# Mutating a minibinder against a DUF1127 domain-containing protein

The target was a DUF1127 domain-containing protein from Aliiroseovarius sp., or possibly one domain of it.

Target sequence: MAYAISATHGLAHVIADALNTAIDTVATAVKNRIDYNKMVRELEALGPRELDDIGIAPWQIHEIAQESVYGR

Starting binder: PPSPEEERRRESRRMFPIFRGLMRELAARKRAGASKEELRELLERRFQEHAEEFKRLRTPRGLRVLRKILEQIIQ

The predicted pose of the binder on its target:
């Protein structure tokens, strides 16, 4: 009795952990895409003067946004 | 003497390596297990160390976006 309950309890924790991991993985992917798009929009909203002042070329915008969100 | 535009480009060339270096430093410390609080302290320290370079930039919106980029890495 106690062994069967303990084994079932351990299995429930494994399944719950797997589900939470899958949910966290999907949520992280969605958040990362949203953060990336937001960063691209903020960089694109800078005028040519602001981009030149901080040394960012227009073709670097997506690279910089990707590095900031995904790490490379 | 260089034109105002040339001088601005020279300043931008100095800033980009500083910011890319900060991006790499923060990312490396994060991979090494630094807490968000440690990373934020590092960010603020580096901004203080480069305060004169940031002061020469005349676009506060650009600086805010650069800070957002670095803070995104910390998240």
């Amino acid at each position: 009795m106690a062994y069967a309950i303990s084994a079932t309890h351990g299995l429930a924790h494994v399944i719950a952990d797997a589900l939470n991991t899958a949910i966290d993985t999907v949520a992280t992917a969605v958040k990362n895409r949203i953060d990336y798009n937001k960063m691209v929009r903020e960089l694109e909203a800078l005028g040519p003067r602001e981009l030149d002042d901080i040394g960012i070329a227009p073709w670097q915008i997506h690279e910089i946004a990707q590095e900031s969100v995904y790490g490379r | 003497p260089p034109s105002p535009e040339e001088e601005r480009r020279r300043e931008s060339r100095r800033m980009f390596p500083i910011f890319r270096g900060l991006m790499r430093e923060l990312a490396a410390r994060k991979r090494a297990g630094a807490s968000k609080e440690e990373l934020r302290e590092l960010l603020e320290r580096r901004f203080q160390e480069h305060a004169e370079e940031f002061k020469r930039l005349r676009t506060p919106r650009g600086l805010r976006v650069l800070r957002k980029i670095l803070e995104q890495i910390i998240q």

All structures and outcomes below were predicted by computation, and none was measured in an experiment.

## 1. R61M

R61M was predicted to bind far more weakly than the starting binder, which remained the parent sequence. In helix 3, the binder's R61 had hydrogen-bonded to the backbone of target A45 and rested against L46. Methionine cannot donate that bond, which may explain why the mutant could not be placed reliably on the target.

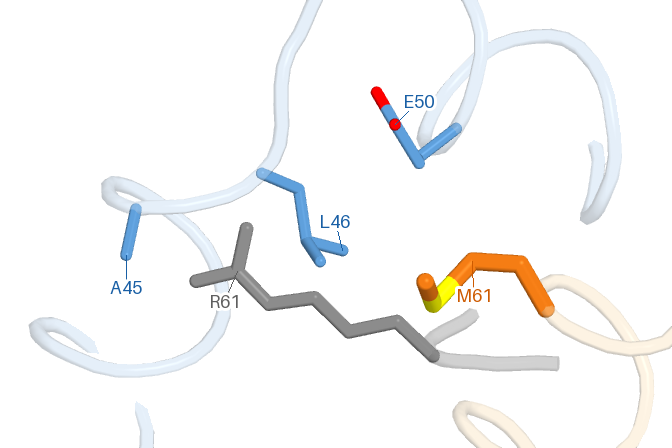
R61M beside target A45, L46 and E50, with the old side chain in gray, the new one in orange and target residues in blue. These views use one predicted model apiece and draw its polar contacts as dashes; a bond that most other predictions lack is treated as absent in the text.

## 2. S12N

S12N underperformed by a wide margin in silico and was dropped. In helix 1, the binder's S12 had hydrogen-bonded to the backbone of target D52 and D53, whereas asparagine gave no dependable binding mode. Asparagine can also form hydrogen bonds, so its extra bulk so near the target backbone was the likelier problem.

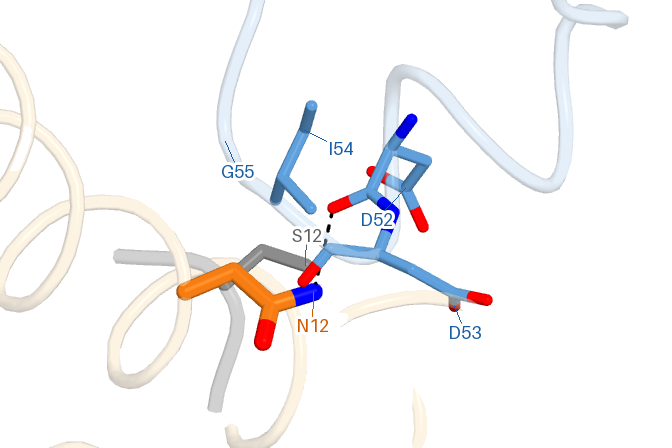
S12N beside target D52, D53, I54 and G55.

## 3. R61V/Q75V

Predicted binding was greatly reduced by R61V/Q75V, and neither mutation was kept. The valines removed the binder side chains that had hydrogen-bonded to the target's A45 backbone and, from the C-terminus, to its K31. The modelled complex became uncertain. Losing R61 may have been enough, as in mutant 1, but Q75V was never tried alone.

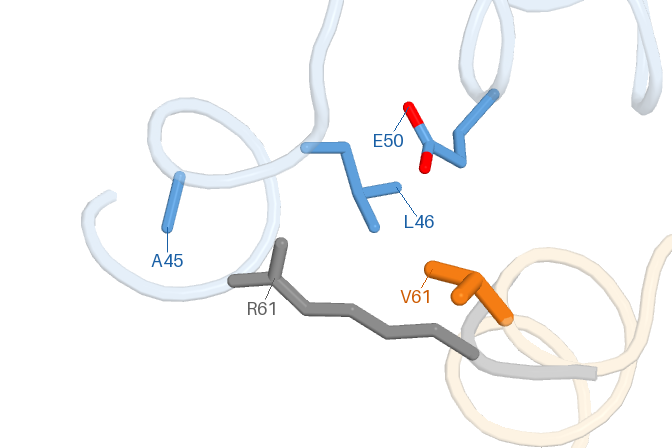
R61V, laid onto the pose of the parent sequence, near target A45, L46 and E50.

## 4. A27W

A27W was predicted to bind more tightly and became the parent sequence. The alanine in helix 1 had made no lasting contact with the target. Tryptophan reached target V69, Y70 and G71, where a helix ends, and hydrogen-bonded to the backbone of E67. Its indole probably suited this spot by offering both a broad nonpolar face and an NH donor. Elsewhere, binder M23 gained packing against target I64 and S68, while binder Q75 lost its bond to target K31.

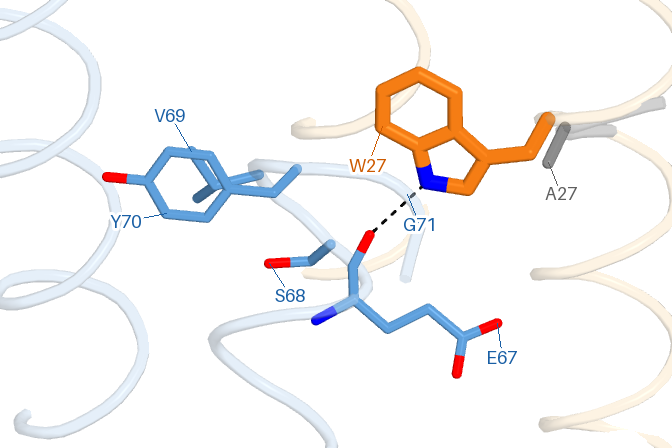
A27W with target E67, S68, V69, Y70 and G71.

## 5. V65M

V65M left predicted binding essentially unchanged and was not adopted. The valine in helix 3 already lay against target E42, L43 and L46, and methionine extended this patch to M39. However, binder I69 lost contact with target L43, and binder M15 with target I54, so packing may have been merely redistributed.

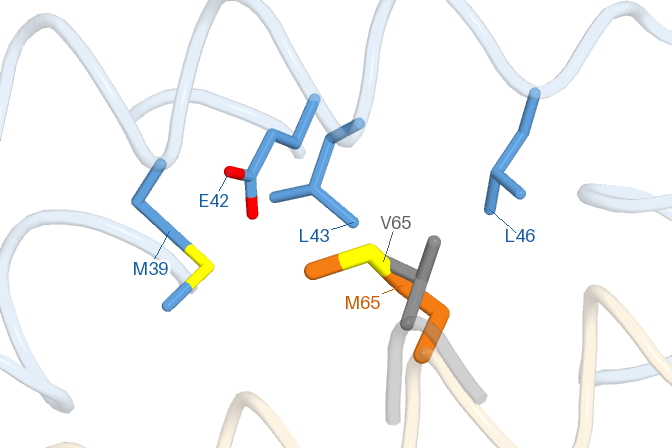
V65M with target M39, E42, L43 and L46.

## 6. L63I/Q72F

The helix 3 mutant L63I/Q72F was inferior by the score, so the parent sequence stood. Binder residue 63 only grazed target I54 in either form. F72 covered the same target residues as the glutamine (D35, M39, S68 and V69) but gave up the hydrogen bond to D35. Leaving that carboxylate beside a nonpolar ring was a plausible cost, though the mutations were not separated.

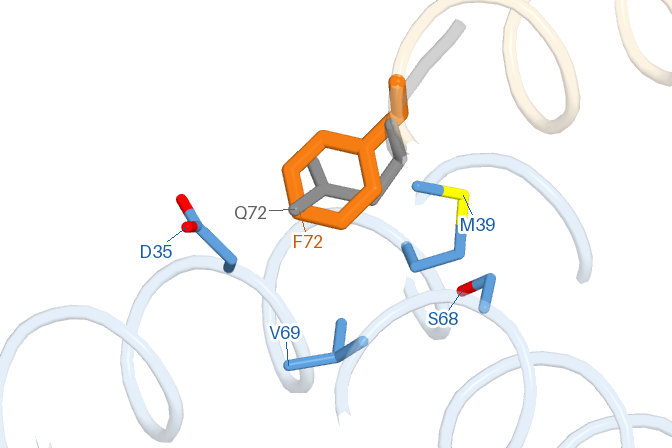
Q72F with target D35, M39, S68 and V69.

## 7. R58Q

R58Q performed about as well as the parent sequence in silico and was not kept. The binder's loop residue R58 had leaned on target R49 and bonded to target D53 through its own backbone. Glutamine held no persistent contact, suggesting that these interactions contributed little.

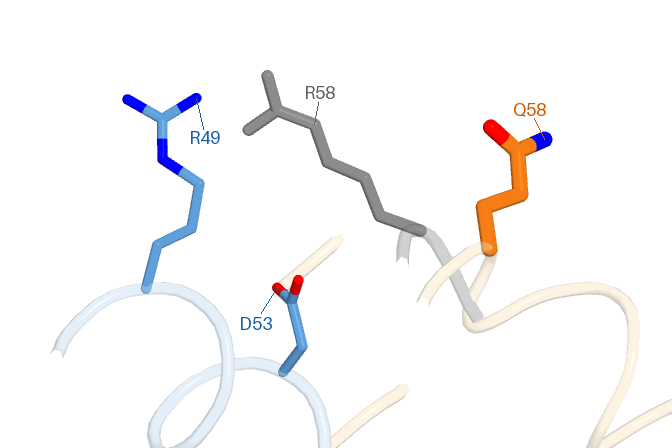
R58Q near target R49 and D53.

## 8. S12A/I69L

S12A/I69L was predicted to boost binding, and both mutations joined A27W in the parent sequence. Binder A12 gave up the serine's hydrogen bonds but stayed against target D53 and added I54. In helix 3, L69 kept the isoleucine's contacts with target L43 and I64, added M39 and S68, and bonded to S68 through its own backbone. Binder R8 also gained a salt bridge to target D53. Fuller nonpolar packing may explain the gain, but neither mutation could be credited alone. Together with S12N, the result suggested that small size mattered more than hydrogen bonding at position 12.

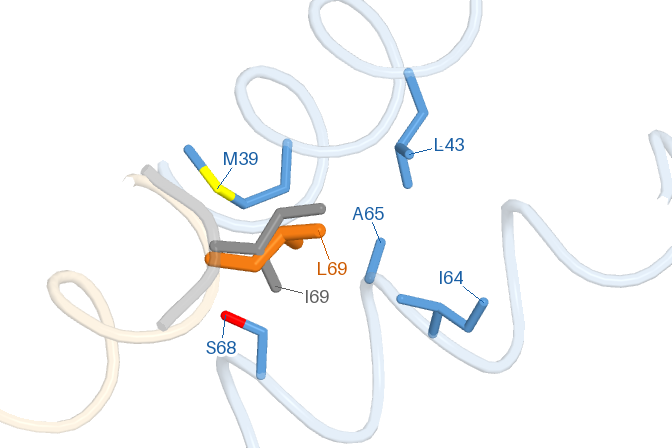
I69L among target M39, L43, I64, A65 and S68.

## 9. F16Q/F19L

F16Q/F19L was predicted to diminish binding and was discarded. In helix 1, binder F16 had covered target G55, I56 and I64, and binder F19 had also met I64. Q16 instead hydrogen-bonded to target Q60 and the G55 backbone, while L19 lay against target I56. The binder shifted, and its A12 came away from target D53 and I54. Removing both rings may have loosened the seating of this helix, although each mutation's share was unknown.

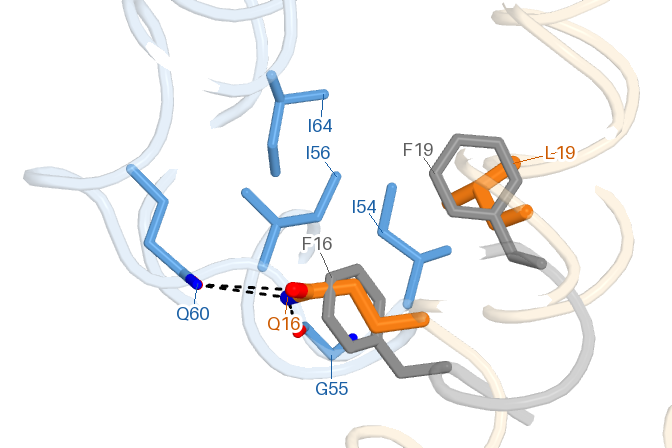
F16Q/F19L with target I54, G55, I56, Q60 and I64.

## 10. R20E/T59S

Predicted binding was about the same with R20E/T59S, which was not carried forward. In helix 1, binder R20 had formed salt bridges with target E63 and E67, and glutamate put a like charge beside E67 instead. In the binder's loop, T59 had rested on target D53, whereas serine only brushed E50, D53 and I54. Binder R61 gained contact with target L46, but the contacts did not clearly explain why the charge reversal was tolerated.

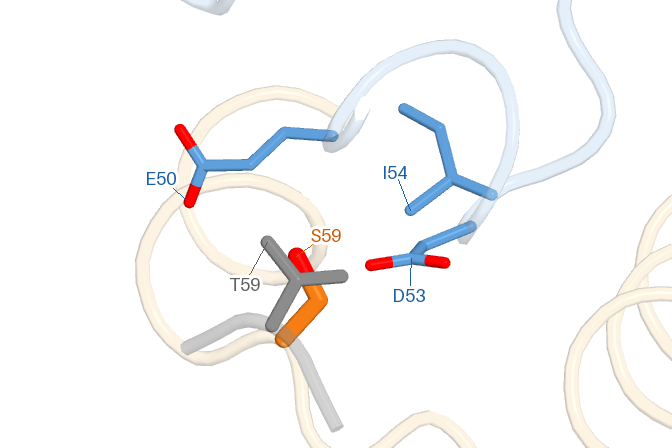
T59S near target E50, D53 and I54.

## 11. R8Q

R8Q made no appreciable difference to predicted binding, so the arginine stayed. In helix 1, it had paired with target D53 while lying close to the positive charge of target R49. Glutamine sat against D53 and hydrogen-bonded to its backbone. Removing an attraction and a repulsion together may have roughly balanced out.

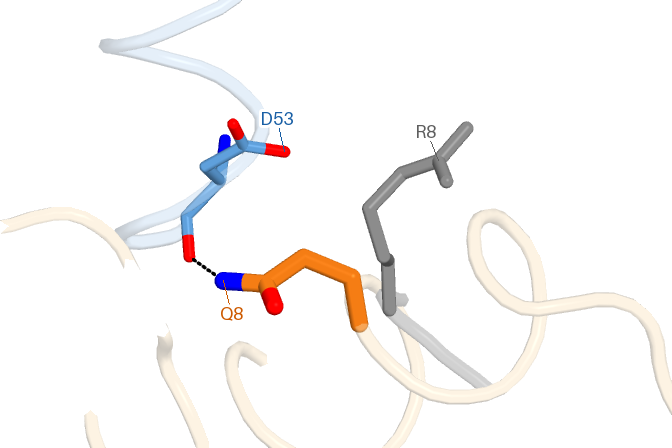
R8Q beside target D53.

## 12. F16H/T59S

F16H/T59S was comparable to the parent sequence by the score and did not replace it. Binder H16 exchanged the phenylalanine's packing for a hydrogen bond to the target's G55 backbone, and binder S59 again had only glancing contacts. The binder's R20 and M23 picked up contact with target I64, perhaps making up for what F16 had supplied.

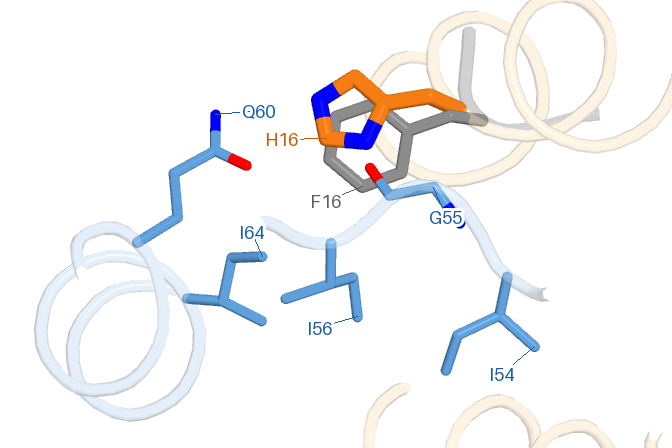
F16H from the double mutant, with target I54, G55, I56, Q60 and I64.

## 13. F16H

Alone, F16H also left predicted binding about level, and F16 was retained. Histidine touched target G55 and bonded to its backbone but no longer reached I56 or I64. Binder R20 and M23 again took up I64. Position 16 thus seemed to tolerate a polar ring, at least with binder F19 in place.

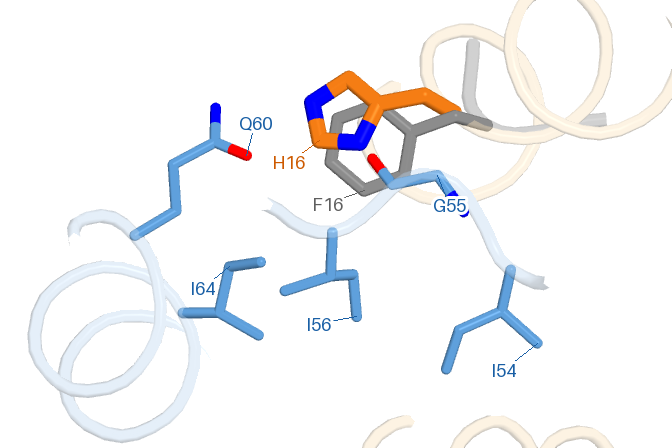
F16H with target I54, G55, I56, Q60 and I64.

## 14. L69E

L69E was predicted to bind much more weakly and was rejected. Glutamate kept the contact with target M39 and the backbone-mediated bond to S68, but lost the leucine's packing against L43, I64 and S68. The salt bridge from binder R8 to target D53 also disappeared. Placing a carboxylate in this hydrophobic patch probably carried a heavy desolvation cost.

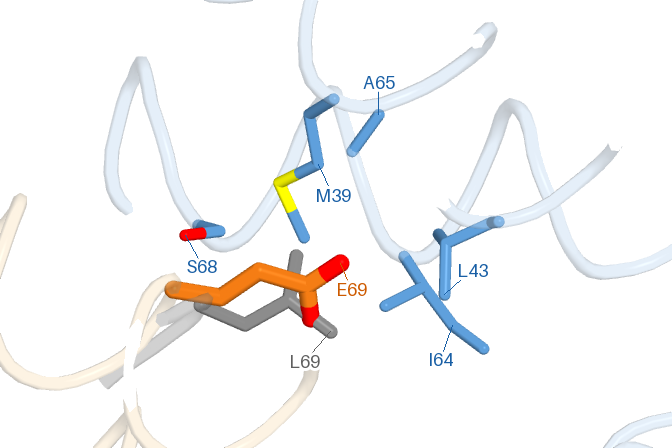
L69E among target M39, L43, I64, A65 and S68.

## 15. R20E

R20E by itself roughly matched the parent sequence in silico and was set aside. As in mutant 10, salt bridges to target E63 and E67 gave way to a like charge near E67. Those pairs apparently added little, possibly because water screened them.

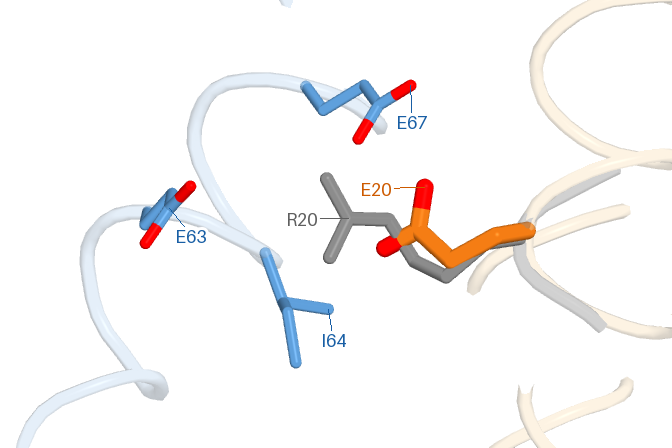
R20E near target E63, I64 and E67.

## 16. R24D

With R24D, predicted binding was effectively unchanged, and the parent sequence was kept. In helix 1, binder R24 had paired with target E67, whereas aspartate paired with target R72. The new salt bridge may have compensated for the old one, even though binder W27 and R31 lost hydrogen bonds to the target backbone at S68 and G71, respectively.

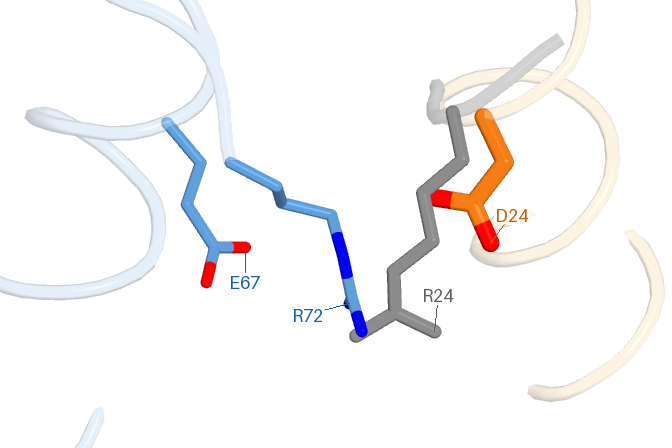
R24D with target E67 and R72.

## 17. T59S

T59S alone neither outperformed nor underperformed noticeably in silico, and it was not adopted. Without the threonine's methyl group, this binder loop position went from resting on target D53 to skimming E50, D53 and I54. That packing appeared dispensable, in line with mutants 10 and 12.

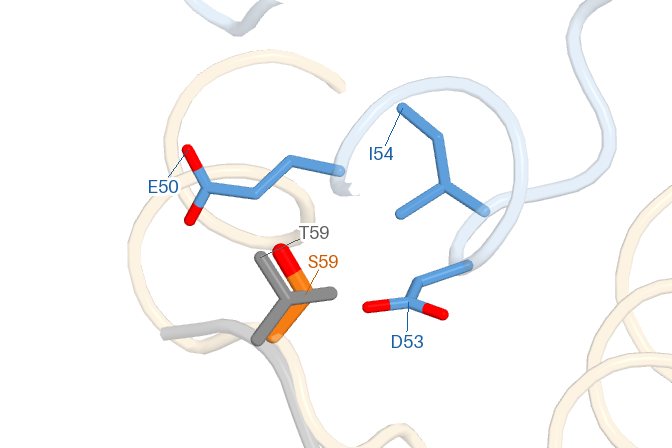
T59S beside target E50, D53 and I54.

## What the predictions favored

The best design was mutant 8, which carried S12A/A27W/I69L. It far outperformed the starting binder in silico, and its interface was modelled with confidence.

Final binder: PPSPEEERRREARRMFPIFRGLMRELWARKRAGASKEELRELLERRFQEHAEEFKRLRTPRGLRVLRKLLEQIIQ

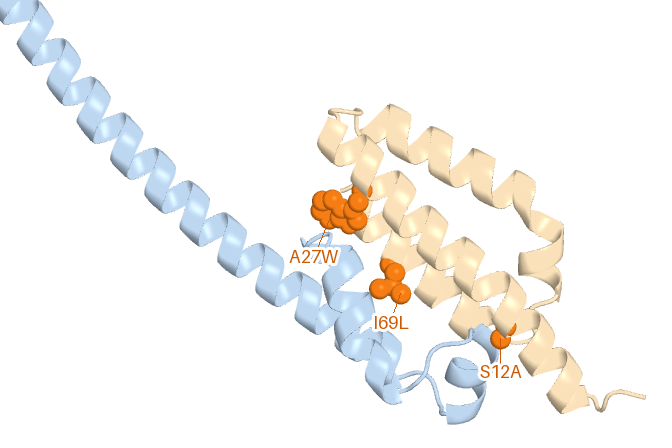
The final complex, with the target in pale blue, the binder in pale orange and the S12A/A27W/I69L side chains as orange spheres.

The predictions favored a binder that covered the target's hydrophobic surface with helices 1 and 3. This meant an aliphatic residue at binder position 69, leucine in the best design, against target M39, L43 and I64, with valine sufficient at 65. Helix 1 did best with tryptophan at 27 against target V69, Y70 and G71, a small residue at 12 beside target D53 and I54, and rings at 16 and 19, with histidine tolerated at 16. The favored polar anchors were binder R61, bonded to the target's A45 backbone and E50, and probably binder Q72, bonded to target D35.

The substitutions tried at binder positions 8, 20, 24, 58 and 59 mattered little, even when they removed salt bridges. The predictions argued most strongly against a negative charge at 69, a larger residue such as asparagine at 12 and a nonpolar replacement for R61, and more moderately against the pairs F16Q/F19L and L63I/Q72F.